Biochemist: The target is the chemoreceptor glutamine deamidase CheD: MSTTEAVVIKVGIADVKIARFPDTIRTSGLGSCVGLVLYDKEKQTAGLVHVMLPDSTLSKTAELNRAKYADTAVQTTIDMLIEAGCRKFALKAKLAGGSEMFKFKSTNDLMKIGPRNVLAIKEQLSLFNIPIISEDTGGSSGRTIEFEPKSCMLHIRTVKQGEKTI

The starting nanobody, numbered sequentially along its chain, is: EVKLVESGGGLVQPGGSLRLSCAASGSISSFDDMGWYRQTPGKQRDLVADIFDNGIAYYGDSVKGRFTISRDNTKNTVYLQMNSLKPEDTAVYYCYGDAFRGPEYWGQGTQVTVSS

Predicted structure:
């Protein structure tokens, strides 16, 4: 006699993981970073990647961490989902993060890492024809997010602002 | 149920330092983030510092560069190192912890007074 209990799969900074029902998948500490969920509803399977930087040309190392950069992270997450049995055509996206942590007057939001990460991820999603179903980006506070593959709901807690579901 | 108890508050001269501790009565591994708010009479609580379970920390504008938050899950304790204290830092400092999709926990507060 045994029971299988759902676990919360935690994704660290600049990392990517896959979850299948009954598990959920979570990442925390999203400031200027973006948490991107790609999911196949019928397969009840999702990938979550915690993206730090918009462009892999910013890498200074010979070994590229493909989850760290928007331009490589989206493809990497797609590839992992296909290997897990998902259908590329059915993938949909939800994302959160990309905040500015301090109020500062700026005439050029593209100079800030948060908005640049959001833009870069959206450009990659467009290239792969993956629709964005919902998002919670920008602002000035840190976030934690958790995705449920069965419901396809993204739960978000934003520091000082409470919780919502998208 | 977890109880949060602050310690380390007190009276200090401008330019001085204090270290606040927040001890939990149980494991803090279930808390997504923990941190410190402060409140002066007649005002709402203001975020001082917040730290997530992955170690990422955030600070209020008025304390950045002077305060450092840290979290020790093995000791179930969160710390706030406060340096270069100013009279405007005078407040009651509250520890909090938030279990994602669960309850918030708050300490009773500890007074920090920076004499002018």
């Amino acid at each position: 006699m045994s029971t299988t209990e759902a676990v919360v799969i935690k994704v660290g900074i600049a990392d990517v993981k896959i979850a299948r029902f009954p598990d959920t998948i979570r990442t925390s500490g999203l400031g200027s970073c973006v948490g991107l969920v790609l999911y196949d509803k019928e397969k009840q399977t999702a990938g979550l990647v915690h993206v730090m930087l918009p462009d892999s040309t910013l890498s200074k190392t010979a070994e590229l961490n493909r989850a760290k950069y928007a331009d490589t992270a989206v493809q990497t997450t797609i590839d992992m989902l296909i290997e897990a049995g998902c259908r590329k055509f059915a993938l949909k996206a939800k994302l959160a993060g990309g905040s500015e942590m301090f109020k500062f007057k700026s005439t050029n939001d593209l100079m800030k890492i948060g908005p640049r990460n959001v833009l870069a991820i959206k450009e990659q999603l467009s290239l792969f024809n993956i629709p964005i179903i919902s998002e919670d980006t920008g602002g000035s506070s840190g976030r934690t997010i958790e995705f449920e593959p069965k419901s396809c709901m993204l739960h978000i807690r934003t520091v000082k602002q409470g919780e919502k579901t998208i | 149920e977890v109880k949060l108890v602050e310690s380390g508050g007190g009276l200090v001269q401008p330019g001085g330092s204090l270290r606040l501790s927040c001890a939990a009565s149980g494991s803090i591994s279930s808390f997504d983030d923990m941190g410190w708010y402060r409140q002066t009479p007649g005002k709402q609580r203001d975020l001082v510092a917040d730290i997530f379970d992955n170690g990422i920390a955030y600070y209020g504008d008025s304390v950045k560069g002077r305060f450092t938050i840290s979290r020790d899950n093995t000791k179930n304790t969160v710390y706030l190192q406060m340096n270069s204290l100013k009279p405007e830092d005078t407040a009651v400092y509250y520890c909090y912890g938030d279990a994602f999709r669960g309850p918030e926990y708050w300490g009773q507060g500890t007074q920090v007074t920076v004499s002018s």

Where does it sit?

Structural biologist: On CheD strands bearing S28, T144, H155 and R157, and on loops around G31, G142 and V159. All structures and outcomes here are computed, so real binding may differ.

Biochemist: Take D32H+R101S. In CDR1, D32 hydrogen-bonds to target T144; in CDR3, R101 forms salt bridges with target E146 and E148. Is this a stronger or weaker candidate?

Structural biologist: Far weaker, the prediction says, with no reliable pose. Serine cannot pair with those glutamates, and histidine is bulkier than aspartate; either could matter.

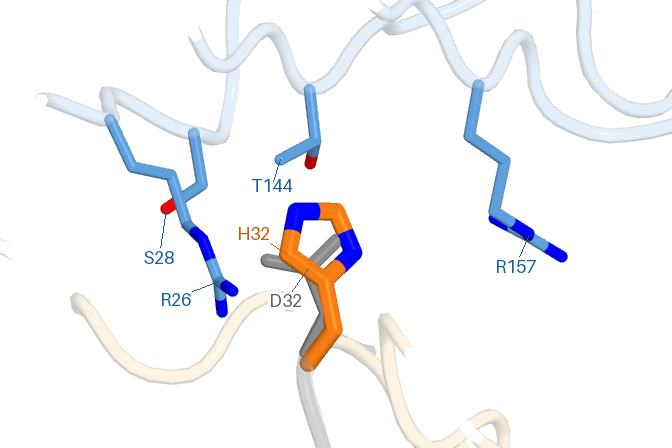
D32H overlaid on the starting pose near target S28 and T144, with the old side chain gray, the new orange and target residues blue. Only one of the repeated predictions is pictured each time, with dashes for its possible hydrogen bonds; the text counts only contacts that most of the models share.

Biochemist: Next, I56L+F100Y. I56 in CDR2 touches target I13 and G29; F100 in CDR3 nestles among target R26, T144, I145, E146, H155 and R157. Bad news for binding?

Structural biologist: Yes, predicted binding suffers badly, and the placement becomes uncertain. The snug site around F100 may lack room for a hydroxyl, though leucine's different branching could also contribute.

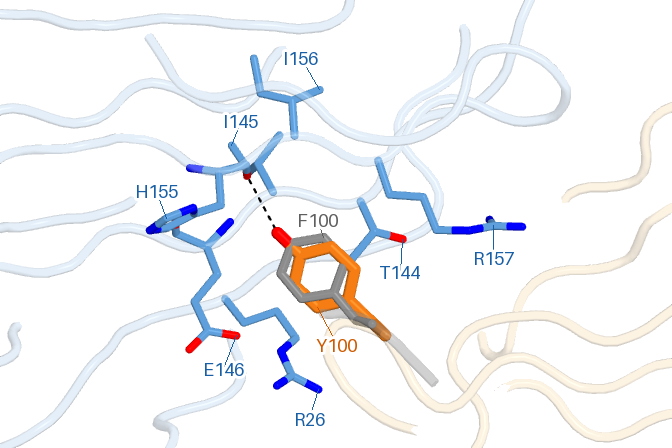
F100Y among target R26, T144, E146 and H155.

Biochemist: In CDR2, F52 lies against target S28, G29, G142 and V159, and N54 hydrogen-bonds to that serine's backbone. Would you call F52S+N54G a stronger or weaker binder?

Structural biologist: Much weaker in the model, which finds no convincing pose. Glycines leave the target's backbone exposed for a flat ring to cover, and these small replacements probably sacrifice both that cover and the hydrogen bond.

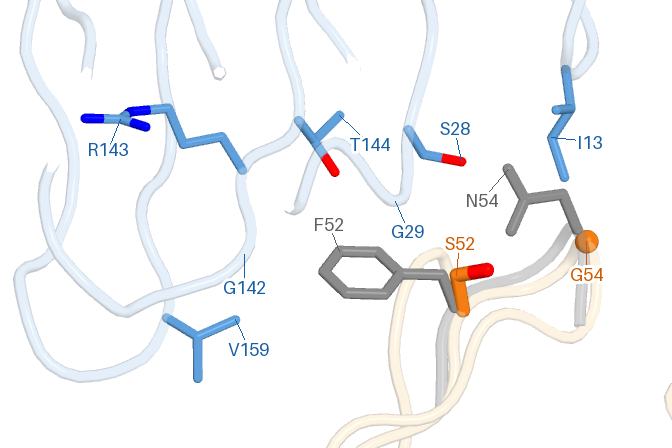
F52S+N54G overlaid on the starting pose near target S28, G29 and G142.

Biochemist: D50 in CDR2 grazes target V159. D98 in CDR3 pairs with target R157 but lies near target E163. What would you expect from D50N+D98T?

Structural biologist: Probably stronger binding, and this becomes the working design. N50 still only grazes the valine, while T98 and now binder D32 lean on target R157. Binder R101 loses its links to target E146 and E163. Relieving repulsion between acids may outweigh the lost salt bridges, but neither edit is isolated.

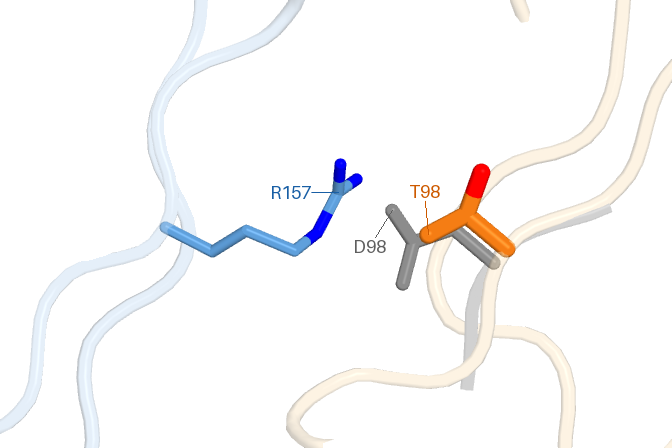
D98T beside target R157.

Biochemist: N50D+A57T restores the aspartate near target V159 and changes a CDR2 alanine with no steady contact. Up, down or flat?

Structural biologist: Predicted binding goes down. The edited positions make no new contacts, while binder L47 leaves target K160 and binder F52 leaves target G142. Any effect looks indirect.

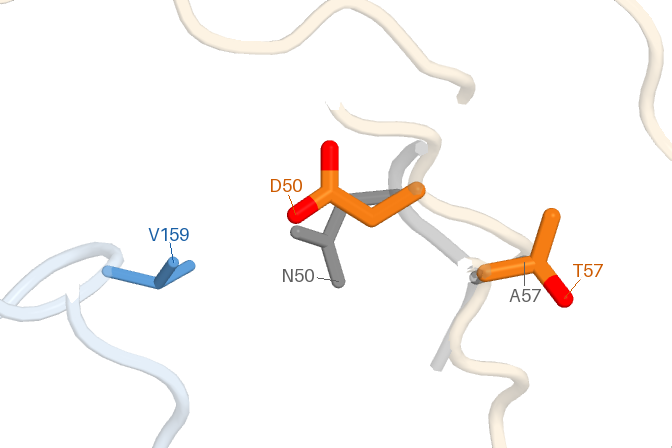
N50D+A57T with target V159.

Biochemist: Now A57T+Y58T+A99T. Y58 in CDR2 hydrogen-bonds to the backbone of target G29 and G31 and touches target M101. A57 makes no lasting contact, and A99 in CDR3 brushes target R157. Affinity-enhancing or reducing?

Structural biologist: Expected to be reducing. Binder L47 picks up target V159, but T57 and T58 find no steady partner, and T99 adds nothing. In this mutant, the tyrosine's contacts seem to go uncompensated.

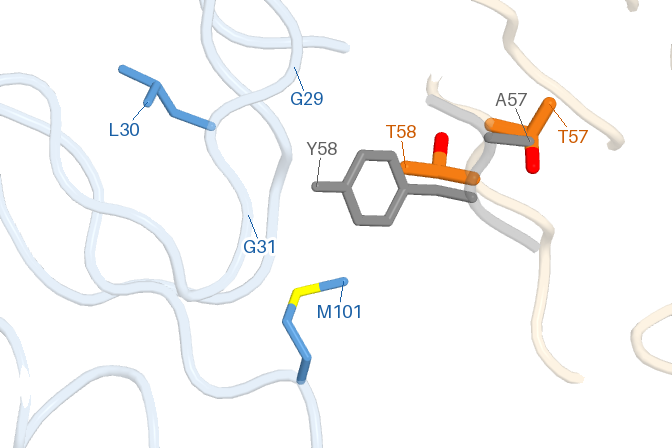
Y58T+A57T near target G29, G31 and M101.

Biochemist: In S29F+N54G+T98Y, the CDR1 serine has no regular partner, N54 bonds to target S28, and T98 rests on target R157. Stronger candidate or weaker?

Structural biologist: Weaker, by prediction. Y98 adds a hydrogen bond to target E163, and binder E104 pairs with target R157, but binder D32 loses that arginine. F29 and G54 hold nothing. The gains apparently fail to cover the losses.

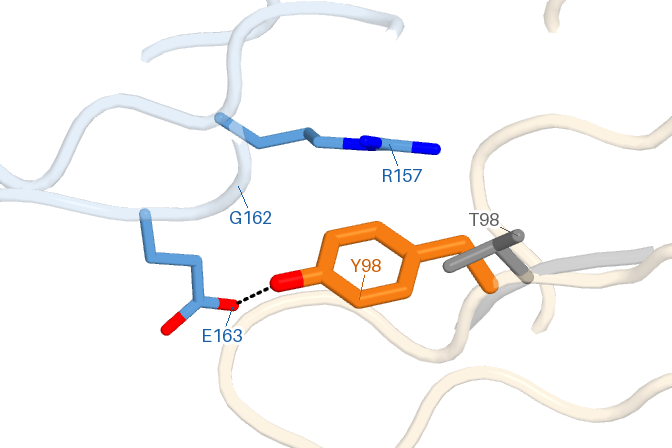
T98Y with target R157 and E163.

Biochemist: Then F31L+N50D+Y58T. F31 in CDR1 has no steady contact, N50 skims target V159, and Y58 lies on target G29, G31 and M101. Is that bad news?

Structural biologist: No, good news: predicted binding rises, and this is the new working design. T58 now touches target S141 and V159 and hydrogen-bonds to the backbone of target G142. D50 settles against the same valine. Binder N54 switches to target G29, while binder D53 gives up target K10 and S28.

N50D and Y58T each appeared in a losing mutant, both times with A57T. That edit may have masked a benefit, or this combination may let CDR2 reseat. L31 makes no contact, so its role is unclear.

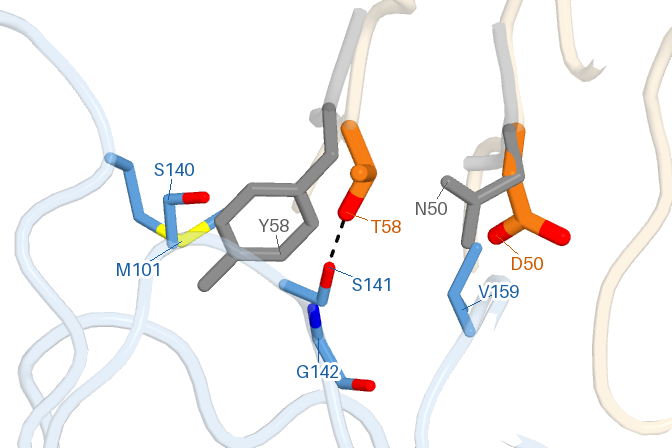
Y58T+N50D near target S141, G142 and V159, with the old binder overlaid on the new pose.

Biochemist: D33 in CDR1 forms a salt bridge with target R157, D50 touches target V159, and N54 bonds to target G29. With D33Y+D50Q+N54Y, stronger or weaker?

Structural biologist: Much weaker, as modelled, with no dependable pose. All three side chains grow and an ion pair disappears, so crowding and lost charge are both plausible causes.

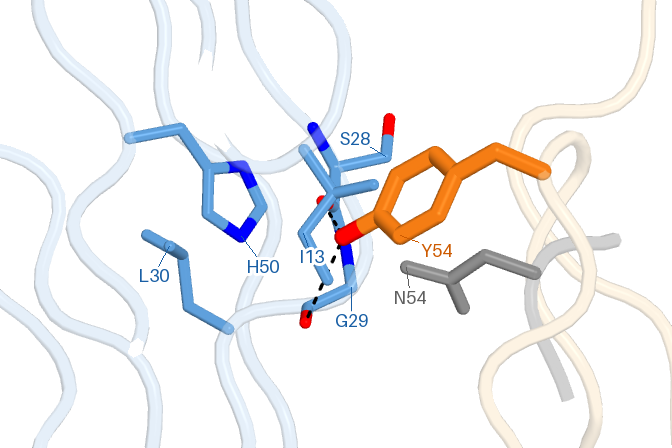
N54Y near target S28, G29 and L30.

Biochemist: F52 now covers target G29, G142, R143 and V159, and T98 meets target R157. What should F52K+T98N do?

Structural biologist: Probably weaken binding greatly; the model cannot place it with confidence. Lysine would put a flexible, charged chain where a flat ring lay, though the asparagine may share the blame.

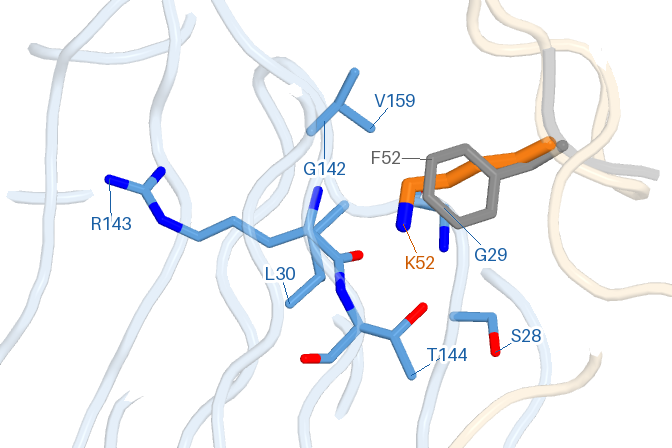
F52K overlaid on the working design's pose near target G29, G142 and V159.

Biochemist: F52L+I56L+R101F changes that same ring, the isoleucine on target G29 and G31, and the arginine holding target E148 and H155. Up, down or flat?

Structural biologist: Sharply down in the prediction, with the pose unresolved. Hydrophobic character alone seems insufficient: leucine lacks the ring's flat face, and phenylalanine cannot form arginine's salt bridge.

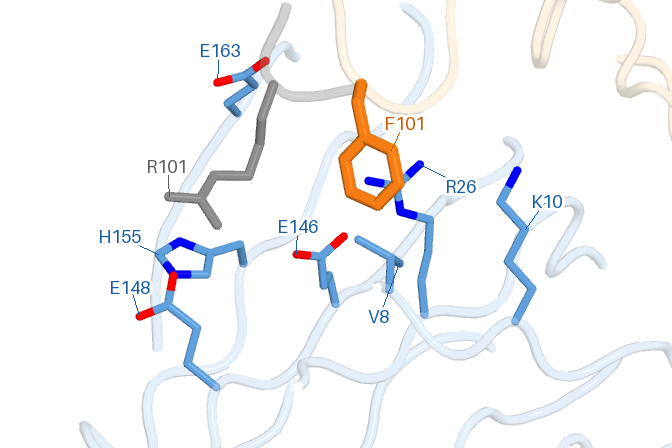
R101F overlaid on the working design's pose near target E146, E148 and H155.

Biochemist: For A57Y+Y96H+F100Y, A57 just reaches target M101, Y96 in CDR3 skims target R157 and V159, and F100 fills its site by target H155. Enhancing or reducing?

Structural biologist: Expected to be strongly reducing, without a trustworthy pose. F100Y again accompanies a large drop, which fits a tight site, but again it has company.

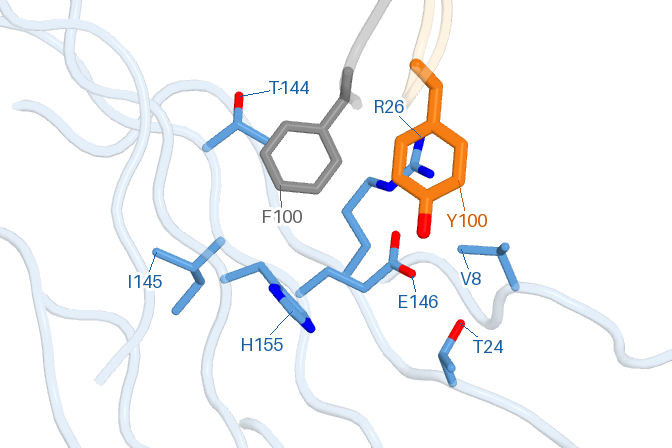
F100Y overlaid on the working design's pose near target R26, T144 and H155.

Biochemist: D32N+D33I+F52Y alters the acid bonded to target S28 and T144, the acid paired with target R157, and the ring over target G142. A stronger or weaker candidate?

Structural biologist: Far weaker, the model suggests, and the pose shifts. N32 keeps the hydrogen bonds, but I33 loses the salt bridge and only brushes target V159. Y52 touches just target S28 and G29, and binder L47, D50 and N54 lose contacts. The missing charge or the added hydroxyl could be displacing the nanobody.

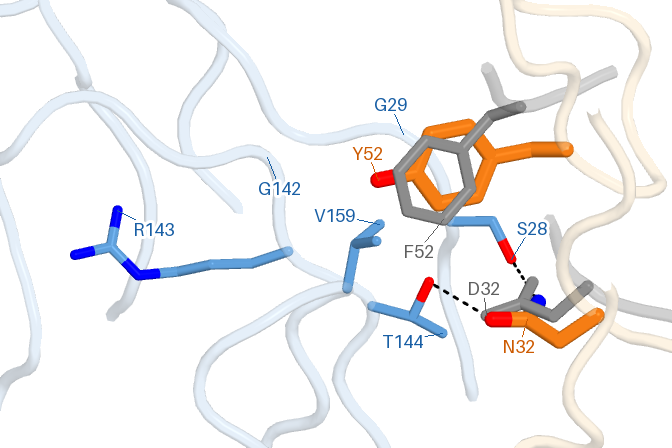
F52Y+D32N near target S28, G29 and T144.

Biochemist: D33Y+N54E replaces the partners of target R157 and of the target G29 backbone. Bad news?

Structural biologist: Yes, computed binding falls steeply, and no clear pose emerges. Tyrosine has no charge for the arginine, and glutamate cannot donate a hydrogen bond as asparagine can. Either might be responsible.

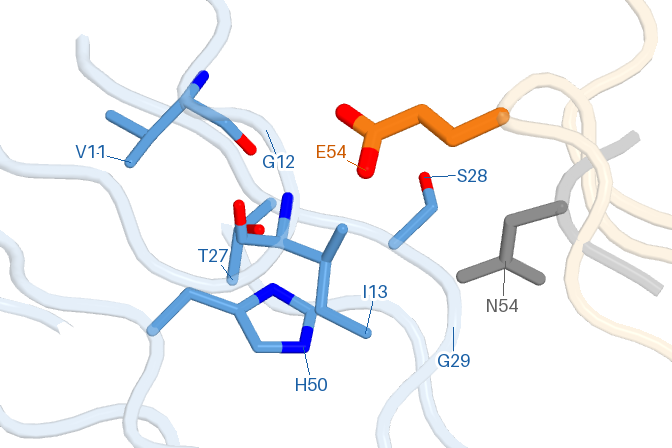
N54E near target I13, S28 and G29.

Biochemist: T58 holds target S141, G142 and V159, and T98 sits against target R157. Would T58Y+T98L make a stronger or weaker binder?

Structural biologist: A much weaker one, by prediction. Y58 regains target G29, G31 and M101, and binder D53 and N54 return to their earlier partners. But L98 moves from target R157 to V159, which binder D50 and F52 lose. Recovering old contacts apparently cannot offset that rearrangement, and the leucine's share is unknown.

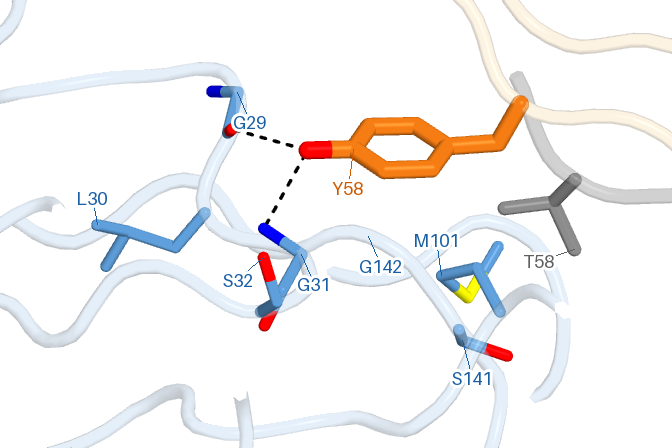
T58Y near target G29, G31, M101 and G142.

Biochemist: Y96R+F100T+R101N changes CDR3's light touch on target R157 and V159, its ring beside target T144, and its salt bridge to target E148. What do you expect?

Structural biologist: Probably far weaker binding, with no settled pose. Threonine would underfill the ring's site, asparagine lacks the charge, and R96 could repel target R157.

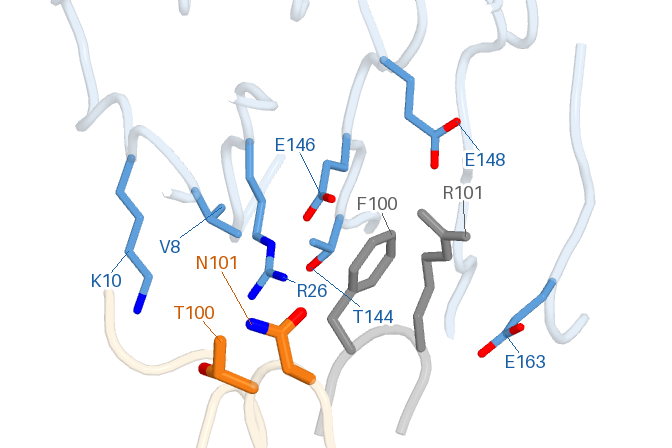
F100T+R101N overlaid on the working design's pose near target R26, E146 and E148.

Biochemist: In D33P+F52L+Y96L, D33 pairs with target R157, F52 covers target G29 and G142, and Y96 grazes target R157 and V159. Up, down or flat?

Structural biologist: Well down, the model predicts, and it finds no credible placement. A salt bridge and two rings are removed, and proline may distort CDR1.

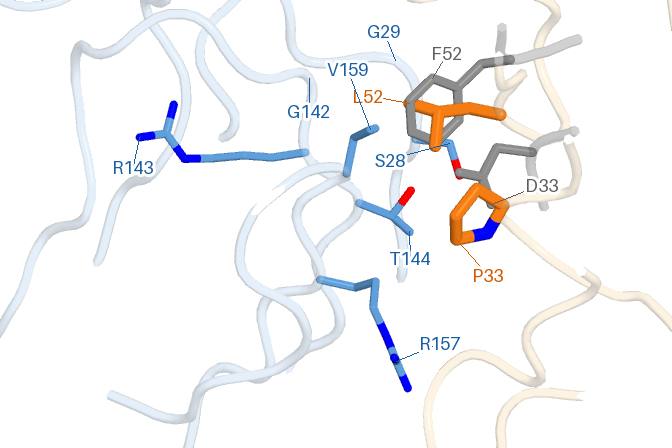
F52L+D33P near target G29, G142 and R157.

Biochemist: Which design comes out best overall?

Structural biologist: The working design, carrying F31L+Y58T+D98T, with position 50 back to aspartate. It has a confidently modelled interface and is predicted to bind far better than the start.

Its sequence is: EVKLVESGGGLVQPGGSLRLSCAASGSISSLDDMGWYRQTPGKQRDLVADIFDNGIATYGDSVKGRFTISRDNTKNTVYLQMNSLKPEDTAVYYCYGTAFRGPEYWGQGTQVTVSS

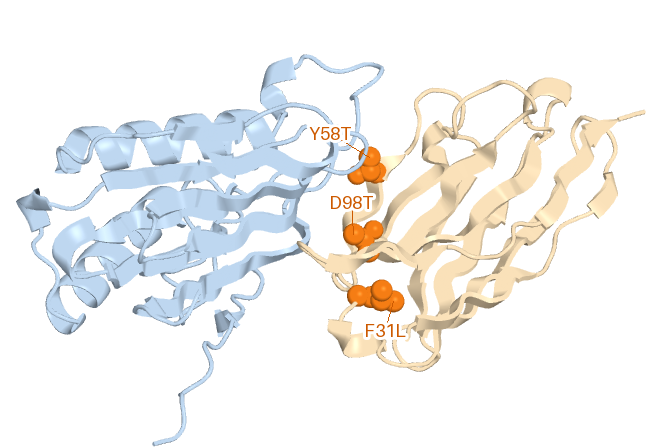
The final complex, with the target pale blue, the binder pale orange and side chains that differ from the start as orange spheres.

Biochemist: So what does CheD want from a binder?

Structural biologist: The predictions favor two phenylalanines: binder F52 over target G29, G142 and V159, and binder F100 between target R26, T144 and H155. They favor complementary charges, with binder D33 facing target R157 and binder R101 facing target E148. Binder D32 and N54 supply short polar side chains for hydrogen bonds. Compact threonines suit binder position 98, by target R157, and position 58, by target G142, though the latter depends on its accompanying edits.

They argue against replacing either ring, even with tyrosine, removing those two charges, or enlarging binder A57. Every mutant combines edits, so each preference is an inference about a position in its context.